The site on this Enterobacterales toxin posed a mixed chemical problem. Its helices and adjoining loops presented leucine, isoleucine, methionine and tyrosine side chains among both basic and acidic residues, so a binder had to cover nonpolar surface while leaving the nearby charges paired or exposed to water. All structures and binding outcomes described here came from computational prediction, and none was measured.

Target sequence: MNKMTIIRFQLLVHQLLQVHYGITLSDTGLSDDAEVSRMIELGISPVSVVNRLVDKYHLDKLNASCYLPASPYVSDSDALLAQAQLSGAINPDVMPDNP

Starting nanobody (VHH, 126 residues): QVQLVESGGGLVQAGGSLRLSCAASGRISSIDFMGWFRQAQGKEREFVATIDVTDGSAYYTNSVKGRFTISRDDATNTVYLQMNSLKPEDTAIYYCAAYDLATDLLSKRTRLEVYWGQGTQVTVSS

Structure prediction before any mutation:
């Protein structure tokens, strides 16, 4: 497995977790490259991983409001924004364009 | 535990079609993904297709895109692999897999727990 492919997956998962739930990649144990490599080989997306963690850890979004109903999950649109945030904040050489 | 039973394998002429089935039973409520792998004689087991059981999104290895379709029947917890335009190089034992994204709150770890079926032989003659 290409190391950059693992890093790209981990960065996107981390960005989604931090922006929406205020937790880190290491809080979930997904810093483990071997586990992430297996997820990527199975075709499992960063969005799917995060949403399964939302269910399993009962995560609440940071901006939750009783007056603004919202899904507890992240979407493909959230992932596109997270990818753009990573591109804007990090040198393009260390932020891969591929999934 | 989770039990997976594959069926639908057999001998088929090149260009033909087969539909594989994988019935899941046991403690299936925690299963997050299901998929298909294959192993040709003398080769390592390789990924074929995966389906996310929550939203039905699917992913395929390049060599089967456009020919194979993975699908799931939520009511019966059965996953299918429709294989069209079969080629001799598709000859393999096909294994169903199910994945639980297991979490351990005390250790803050996440692992894929993997359950395998026994496999079903697919043979494509030229």
């Amino acid at each position: 497995m290409n190391k950059m492919t693992i890093i790209r997956f981990q960065l996107l998962v981390h960005q989604l977790l931090q922006v929406h739930y205020g937790i880190t990649l290491s809080d979930t144990g997904l810093s483990d490259d071997a586990e992430v490599s297996r997820m990527i080989e199975l075709g499992i997306s960063p969005v799917s991983v995060v949403n399964r963690l939302v269910d399993k850890y009962h995560l609440d979004k940071l901006n939750a409001s009783c007056y603004l109903p919202a899904s507890p999950y992240v979407s493909d649109s959230d992932a596109l924004l997270a990818q753009a945030q990573l591109s804007g904040a990090i040198n393009p050489d260390v932020m891969p364009d591929n999934p | 535990q989770v039990q997976l039973v594959e069926s639908g394998g057999g001998l088929v002429q090149a260009g033909g079609s087969l539909r594989l089935s994988c019935a899941a039973s046991g403690r299936i409520s925690s299963i997050d993904f299901m998929g298909w792998f294959r192993q040709a004689q003398g080769k390592e087991r390789e990924f074929v297709a995966t389906i996310d059981v929550t939203d039905g999104s699917a992913y395929y290895t390049n060599s089967v895109k456009g020919r194979f379709t993975i699908s799931r029947d939520d009511a019966t917890n059965t996953v299918y692999l429709q294989m069209n335009s079969l080629k001799p190089e598709d000859t393999a034992i096909y294994y169903c897999a199910a994945y639980d994204l297991a979490t351990d709150l005390l250790s803050k770890r996440t692992r894929l727990e993997v359950y395998w079926g026994q496999g079903t032989q697919v043979t494509v003659s030229s």

Residues were numbered sequentially along each chain, not by an antibody scheme. In the starting model, binder F37, F47, T50, Y99 and L112 surrounded target L42, while binder D32 and D100 faced a basic patch formed by target R52 and K56. Each design was made from, and compared with, the best sequence so far, called the working design.

## Design 1: K108R

For the K108R variant, binding was expected to be on par with that of the starting nanobody. In CDR3, lysine had rested against target D27 and made a main-chain hydrogen bond with target G29. Arginine kept both contacts and added a salt bridge to target D27, while binder L112 lost its packing against target R38. The new ion pair may have gained little over hydration, and the substitution was not kept.

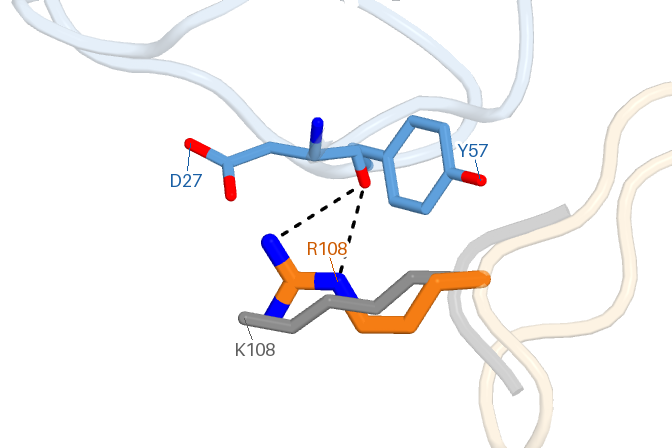
K108R beside target D27 and Y57, with the old side chain in gray, the new one in orange and target residues in blue. Only one of the repeated predictions is pictured each time, with dashes for its possible hydrogen bonds; the text follows the consensus of the predictions, so the two can differ.

## Design 2: D32N, D52G, Y59F

Taken together, D32N, D52G and Y59F were predicted to disfavor binding strongly. Binder D32 in CDR1 had formed salt bridges with target R52 and K56, whereas CDR2 residues D52 and Y59 only grazed target S48 and G43, respectively. The variant could not be placed reliably on the toxin. Loss of the charge at position 32 was a plausible cause, but it was not tested alone.

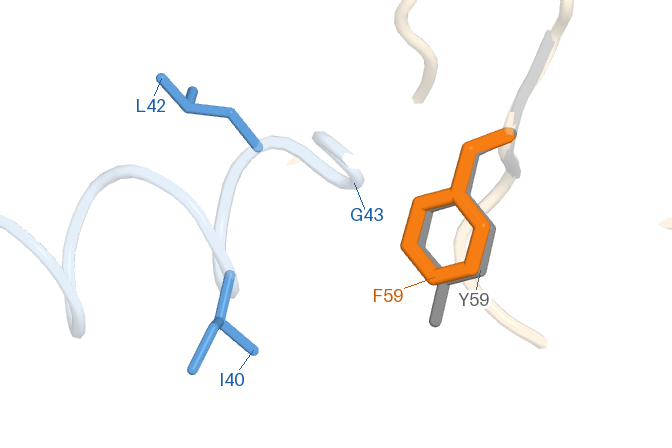
Y59F near target I40, L42 and G43, with the variant laid onto the working design's pose.

## Design 3: D32Y, L105I

The D32Y/L105I variant was predicted to bind far less tightly than the working design. Tyrosine replaced the carboxylate facing target R52 and K56 with a bulky neutral ring, and isoleucine altered the branching of a CDR3 side chain lying against target Y57. No dependable binding geometry emerged, so a role for the lost salt bridges remained an inference.

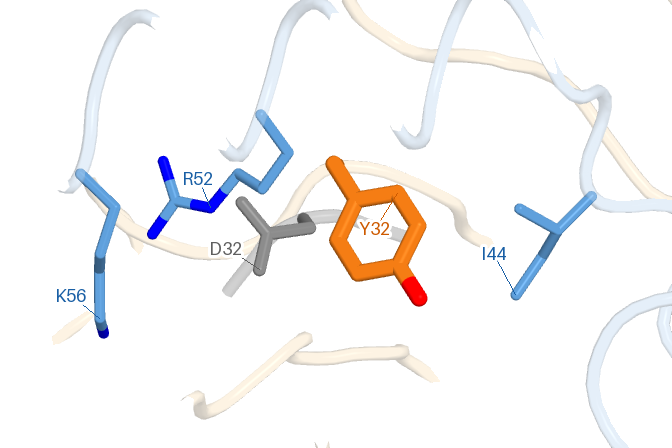
D32Y with target I44, R52 and K56.

## Design 4: T50V

For the T50V variant, much weaker binding was expected than for the working design. Binder T50 in CDR2 had hydrogen-bonded to the backbone of target L42. Valine has nearly the same shape but carries a methyl in place of the hydroxyl, and the modelled complex became uncertain. Because this substitution stood alone, it pointed to that hydrogen bond as an important anchor.

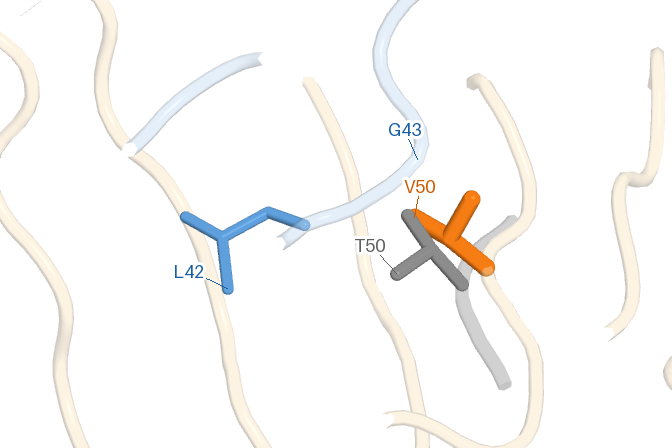
T50V next to target L42 and G43.

## Design 5: T110A

Taken on its own, T110A appeared binding-neutral in the prediction. This CDR3 threonine had hydrogen-bonded to the backbone of target T28 and touched target L30. Alanine lost the hydrogen bonding but lay against target G29 and L30, and binder T103 gained a hydrogen bond to target Y57. These changes may have offset one another, and the working design stayed as it was.

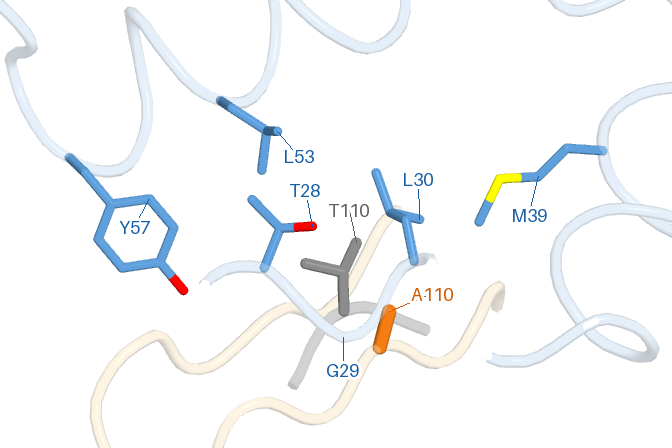
T110A among target T28, G29, L30 and Y57.

## Design 6: F33N, Y59V, D100E

The F33N/Y59V/D100E variant was expected to bind much less tightly than the working design. Binder F33 in CDR1 had covered target I44 and S48, D100 in CDR3 had paired with target K56, and Y59 had brushed target G43. Asparagine removed an aromatic surface, and glutamate kept the charge but lengthened its reach. Without a trustworthy model of the complex, the effects could not be separated.

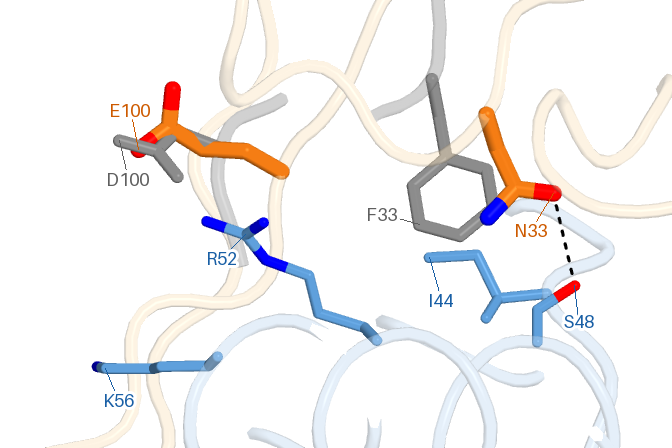
F33N and D100E with target I44, S48, R52 and K56.

## Design 7: F33L, L112R

With F33L and L112R, binding was expected to be far weaker than that of the working design. Binder L112 in CDR3 had nestled among target R38, M39, L42 and I44, its backbone hydrogen-bonded to target E35 and R38. The variant found no well-defined position. Arginine probably suited this largely nonpolar pocket poorly, although loss of the binder's F33 ring could also have contributed.

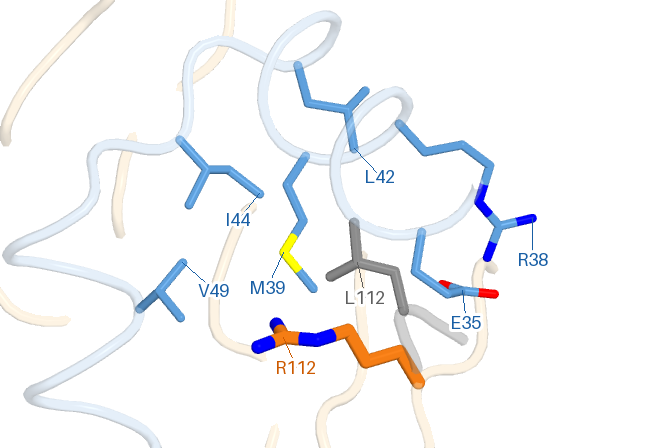
L112R superimposed on the working design's pose, among target E35, R38, M39, L42 and I44.

## Design 8: L105F

By itself, L105F appeared neutral for predicted binding and was not retained. Phenylalanine leaned on target Y57 as leucine had, and binder T54 gained a hydrogen bond to target R52. This CDR3 position seemed to have room for a larger hydrophobic group without benefiting from it.

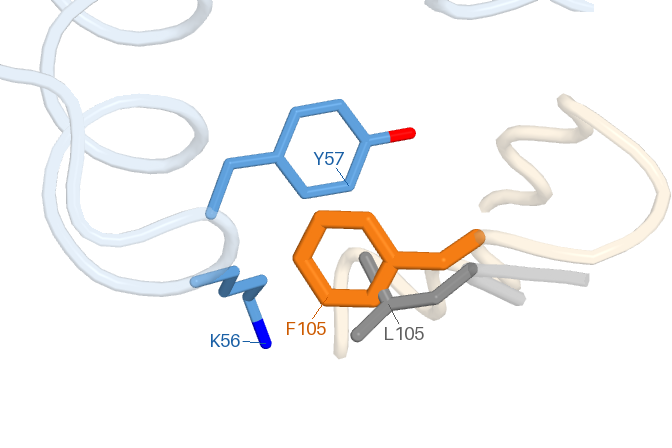
L105F beside target K56 and Y57.

## Design 9: L101K, T110F

The L101K/T110F variant was predicted to hold the target far less tightly than the working design. Binder L101 in CDR3 had packed against target M39 and R52, with a hydrogen bond from its backbone to target K56. Lysine brought a positive charge toward that basic patch, while phenylalanine may have crowded target T28 and L30. Either could explain why no reliable complex was obtained.

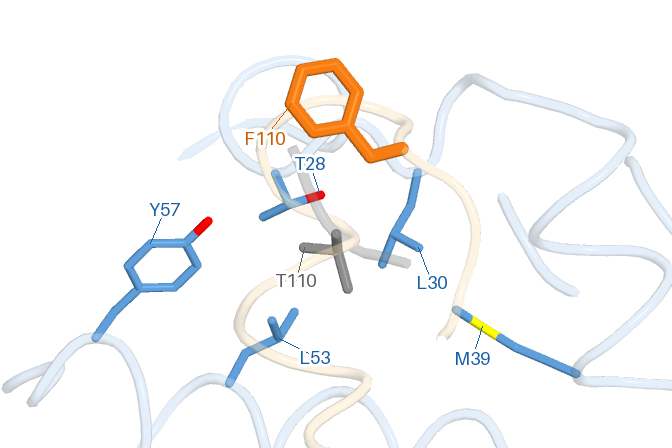
T110F laid onto the working design's pose, near target T28, L30, M39, L53 and Y57.

## Design 10: D32S, D100R

For the D32S/D100R variant, expected binding fell far below that of the working design. Both binder aspartates had formed salt bridges with target K56, and D32 also with target R52. One charge was removed and the other reversed, and the binder's placement became uncertain. The result was consistent with a need for acidic partners opposite these basic residues.

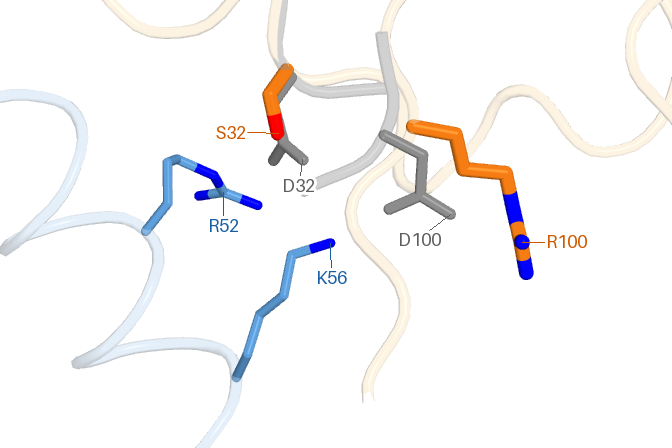
D32S and D100R overlaid on the working design's pose, with target R52 and K56.

## Design 11: T110Y, R111Y

In combination, T110Y and R111Y were computed to disfavor binding heavily. Binder T110 had lain along target T28 and L30, and its CDR3 neighbor R111 against target E35. The prediction did not settle on a credible complex. Adjacent aromatic rings may have been too bulky here, a reading that also fitted the earlier results with alanine and phenylalanine at position 110.

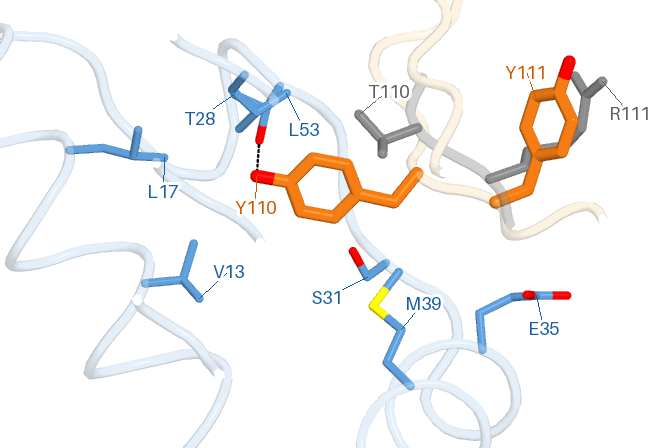
T110Y and R111Y with target T28, S31, E35, M39 and L53.

## Design 12: D52F, L101P, R111K

The D52F/L101P/R111K variant was expected to bind far more loosely than the working design. Proline removed the leucine side chain that met target M39 and R52, and constrained a backbone that had hydrogen-bonded to target K56. Phenylalanine added bulk near target S48, while lysine preserved the charge beside target E35. No reliable arrangement was found, leaving the responsible substitution unidentified.

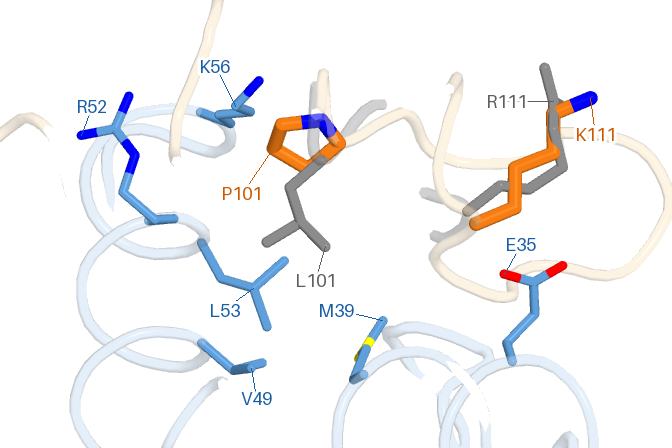
L101P and R111K laid onto the working design's pose, with target E35, M39, R52 and K56.

## Design 13: I28T, L105R, R111T

For the I28T/L105R/R111T variant, binding was expected to be stronger than that of the working design, which until then was still the starting nanobody. Binder R105 kept leucine's packing against target Y57 and added a hydrogen bond to that residue's backbone, as suits a long side chain with a polar tip. Binder T111 still touched target E35, and binder position 28 in CDR1 made no persistent contact before or after. The new hydrogen bond offered a possible explanation, although no substitution was isolated. All three were carried forward.

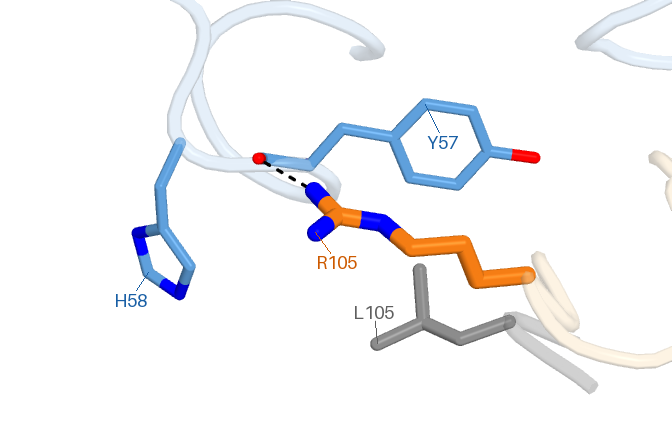
L105R beside target Y57 and H58.

## Design 14: V114S

Taken on its own, V114S appeared to favor binding in the prediction, and it joined the working design. This CDR3 valine had only skimmed target R38 and L42, and serine skimmed just R38, so local contacts did not explain the gain.

Elsewhere, the backbone of binder S30 gained a hydrogen bond to target K56, and binder T50 and Y59 closed against target L42. Binder F47 lost contact with target G43, and binder Y99 lost both its packing against target I44 and a hydrogen bond to the target L42 backbone. Serine may therefore have acted indirectly, by letting the interface resettle.

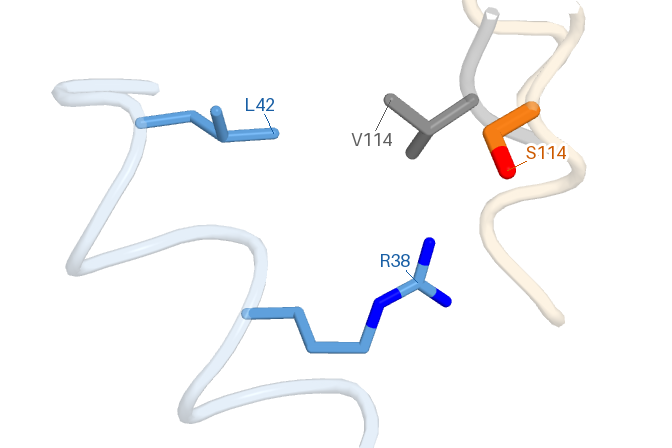
V114S near target R38 and L42.

## Design 15: Y59F, Y99L, T110A

The Y59F/Y99L/T110A variant was predicted to bind much less tightly than the working design. Binder F59 kept contact with target G43 but lost target L42, which L99 in CDR3 still reached. Binder A110 gave up the hydrogen bond to the target T28 backbone and made only glancing contacts. Hydrogen bonds from binder S30 to target K56 and from binder D52 to target S48 also disappeared, as did packing between binder L101 and target M39. The earlier neutrality of T110A cast suspicion on the tyrosine replacements, although that test had used a different background.

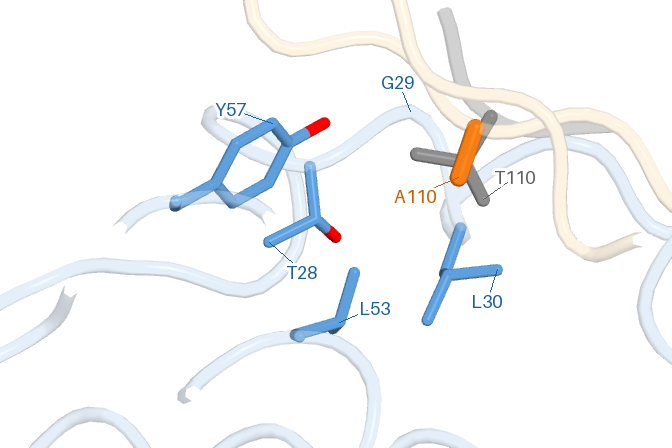
T110A with target T28, G29, L30, L53 and Y57.

## Design 16: T54D, L112Q

With T54D and L112Q, binding was expected to be much weaker than that of the working design. Binder T54 in CDR2 had rested on target R52, and L112 on target M39 and I44. Aspartate could in principle have paired with the arginine, but the complex was too uncertain to tell. As with L112R, a polar group in the leucine's nonpolar pocket was a likely but unproven liability.

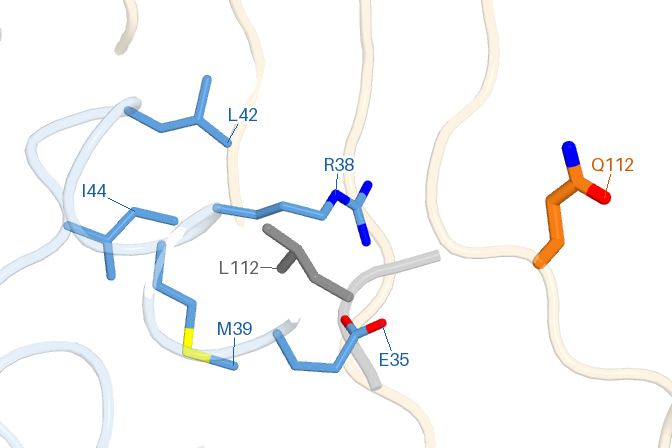
L112Q superimposed on the working design's pose, among target E35, R38, M39, L42 and I44.

## Design 17: T54G, T103V

Taken together, T54G and T103V were predicted to favor binding, and both were kept. In CDR3, T103 had lain against target K56 and Y57, whereas valine met the hydrophobic group of target L25, L53 and Y57 and hydrogen-bonded to that tyrosine through its backbone. Binder G54 largely withdrew from target R52, perhaps making room for the salt bridge that binder D52 now formed with it.

Binder R109 also gained contact with target D32. In exchange, binder L101 and R105 lost their packing against target M39 and Y57, respectively, and binder T110 lost its hydrogen bond to the target T28 backbone. The net gain could not be assigned to either substitution alone.

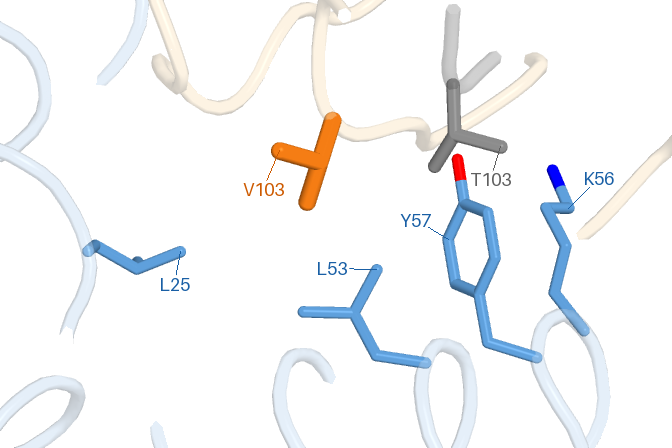
T103V among target L25, L53, K56 and Y57.

## The resulting design and the target's preferences

Design 17 was the best overall and was predicted to bind far more strongly than the starting nanobody, with a confidently modelled interface. It carried I28T, T54G, T103V, L105R, R111T and V114S.

Final sequence: QVQLVESGGGLVQAGGSLRLSCAASGRTSSIDFMGWFRQAQGKEREFVATIDVGDGSAYYTNSVKGRFTISRDDATNTVYLQMNSLKPEDTAIYYCAAYDLAVDRLSKRTTLESYWGQGTQVTVSS

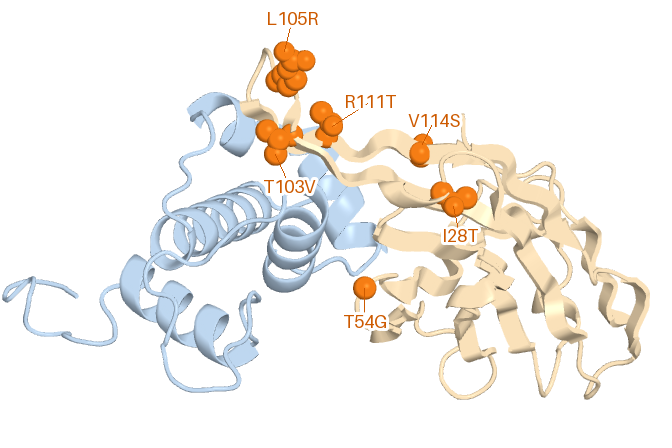
The whole final complex, with the target in pale blue, the binder in pale orange and side chains that differ from the start as orange spheres.

The predictions favored a binder that enclosed target L42 with aromatic side chains at positions 37, 47, 59 and 99 and engaged its backbone through the hydroxyl of T50. They favored nonpolar residues on the adjoining surface: binder F33 against target I44, L112 against target M39, L101 against target V49 and L53, and V103 against target L25, L53 and Y57. Acidic residues at binder positions 32, 52 and 100 complemented target R52 and K56. Serine was preferred to valine at binder position 114, while arginine at 105 and glycine at 54, like valine at 103, were supported only in combination.

The clearest change to avoid was loss of the hydroxyl at binder position 50. On the less direct evidence of combined substitutions, the predictions also disfavored removing the acids opposite the basic patch, replacing the binder's F33, putting polar residues at 101 or 112 or proline at 101, and placing an aromatic ring at 110.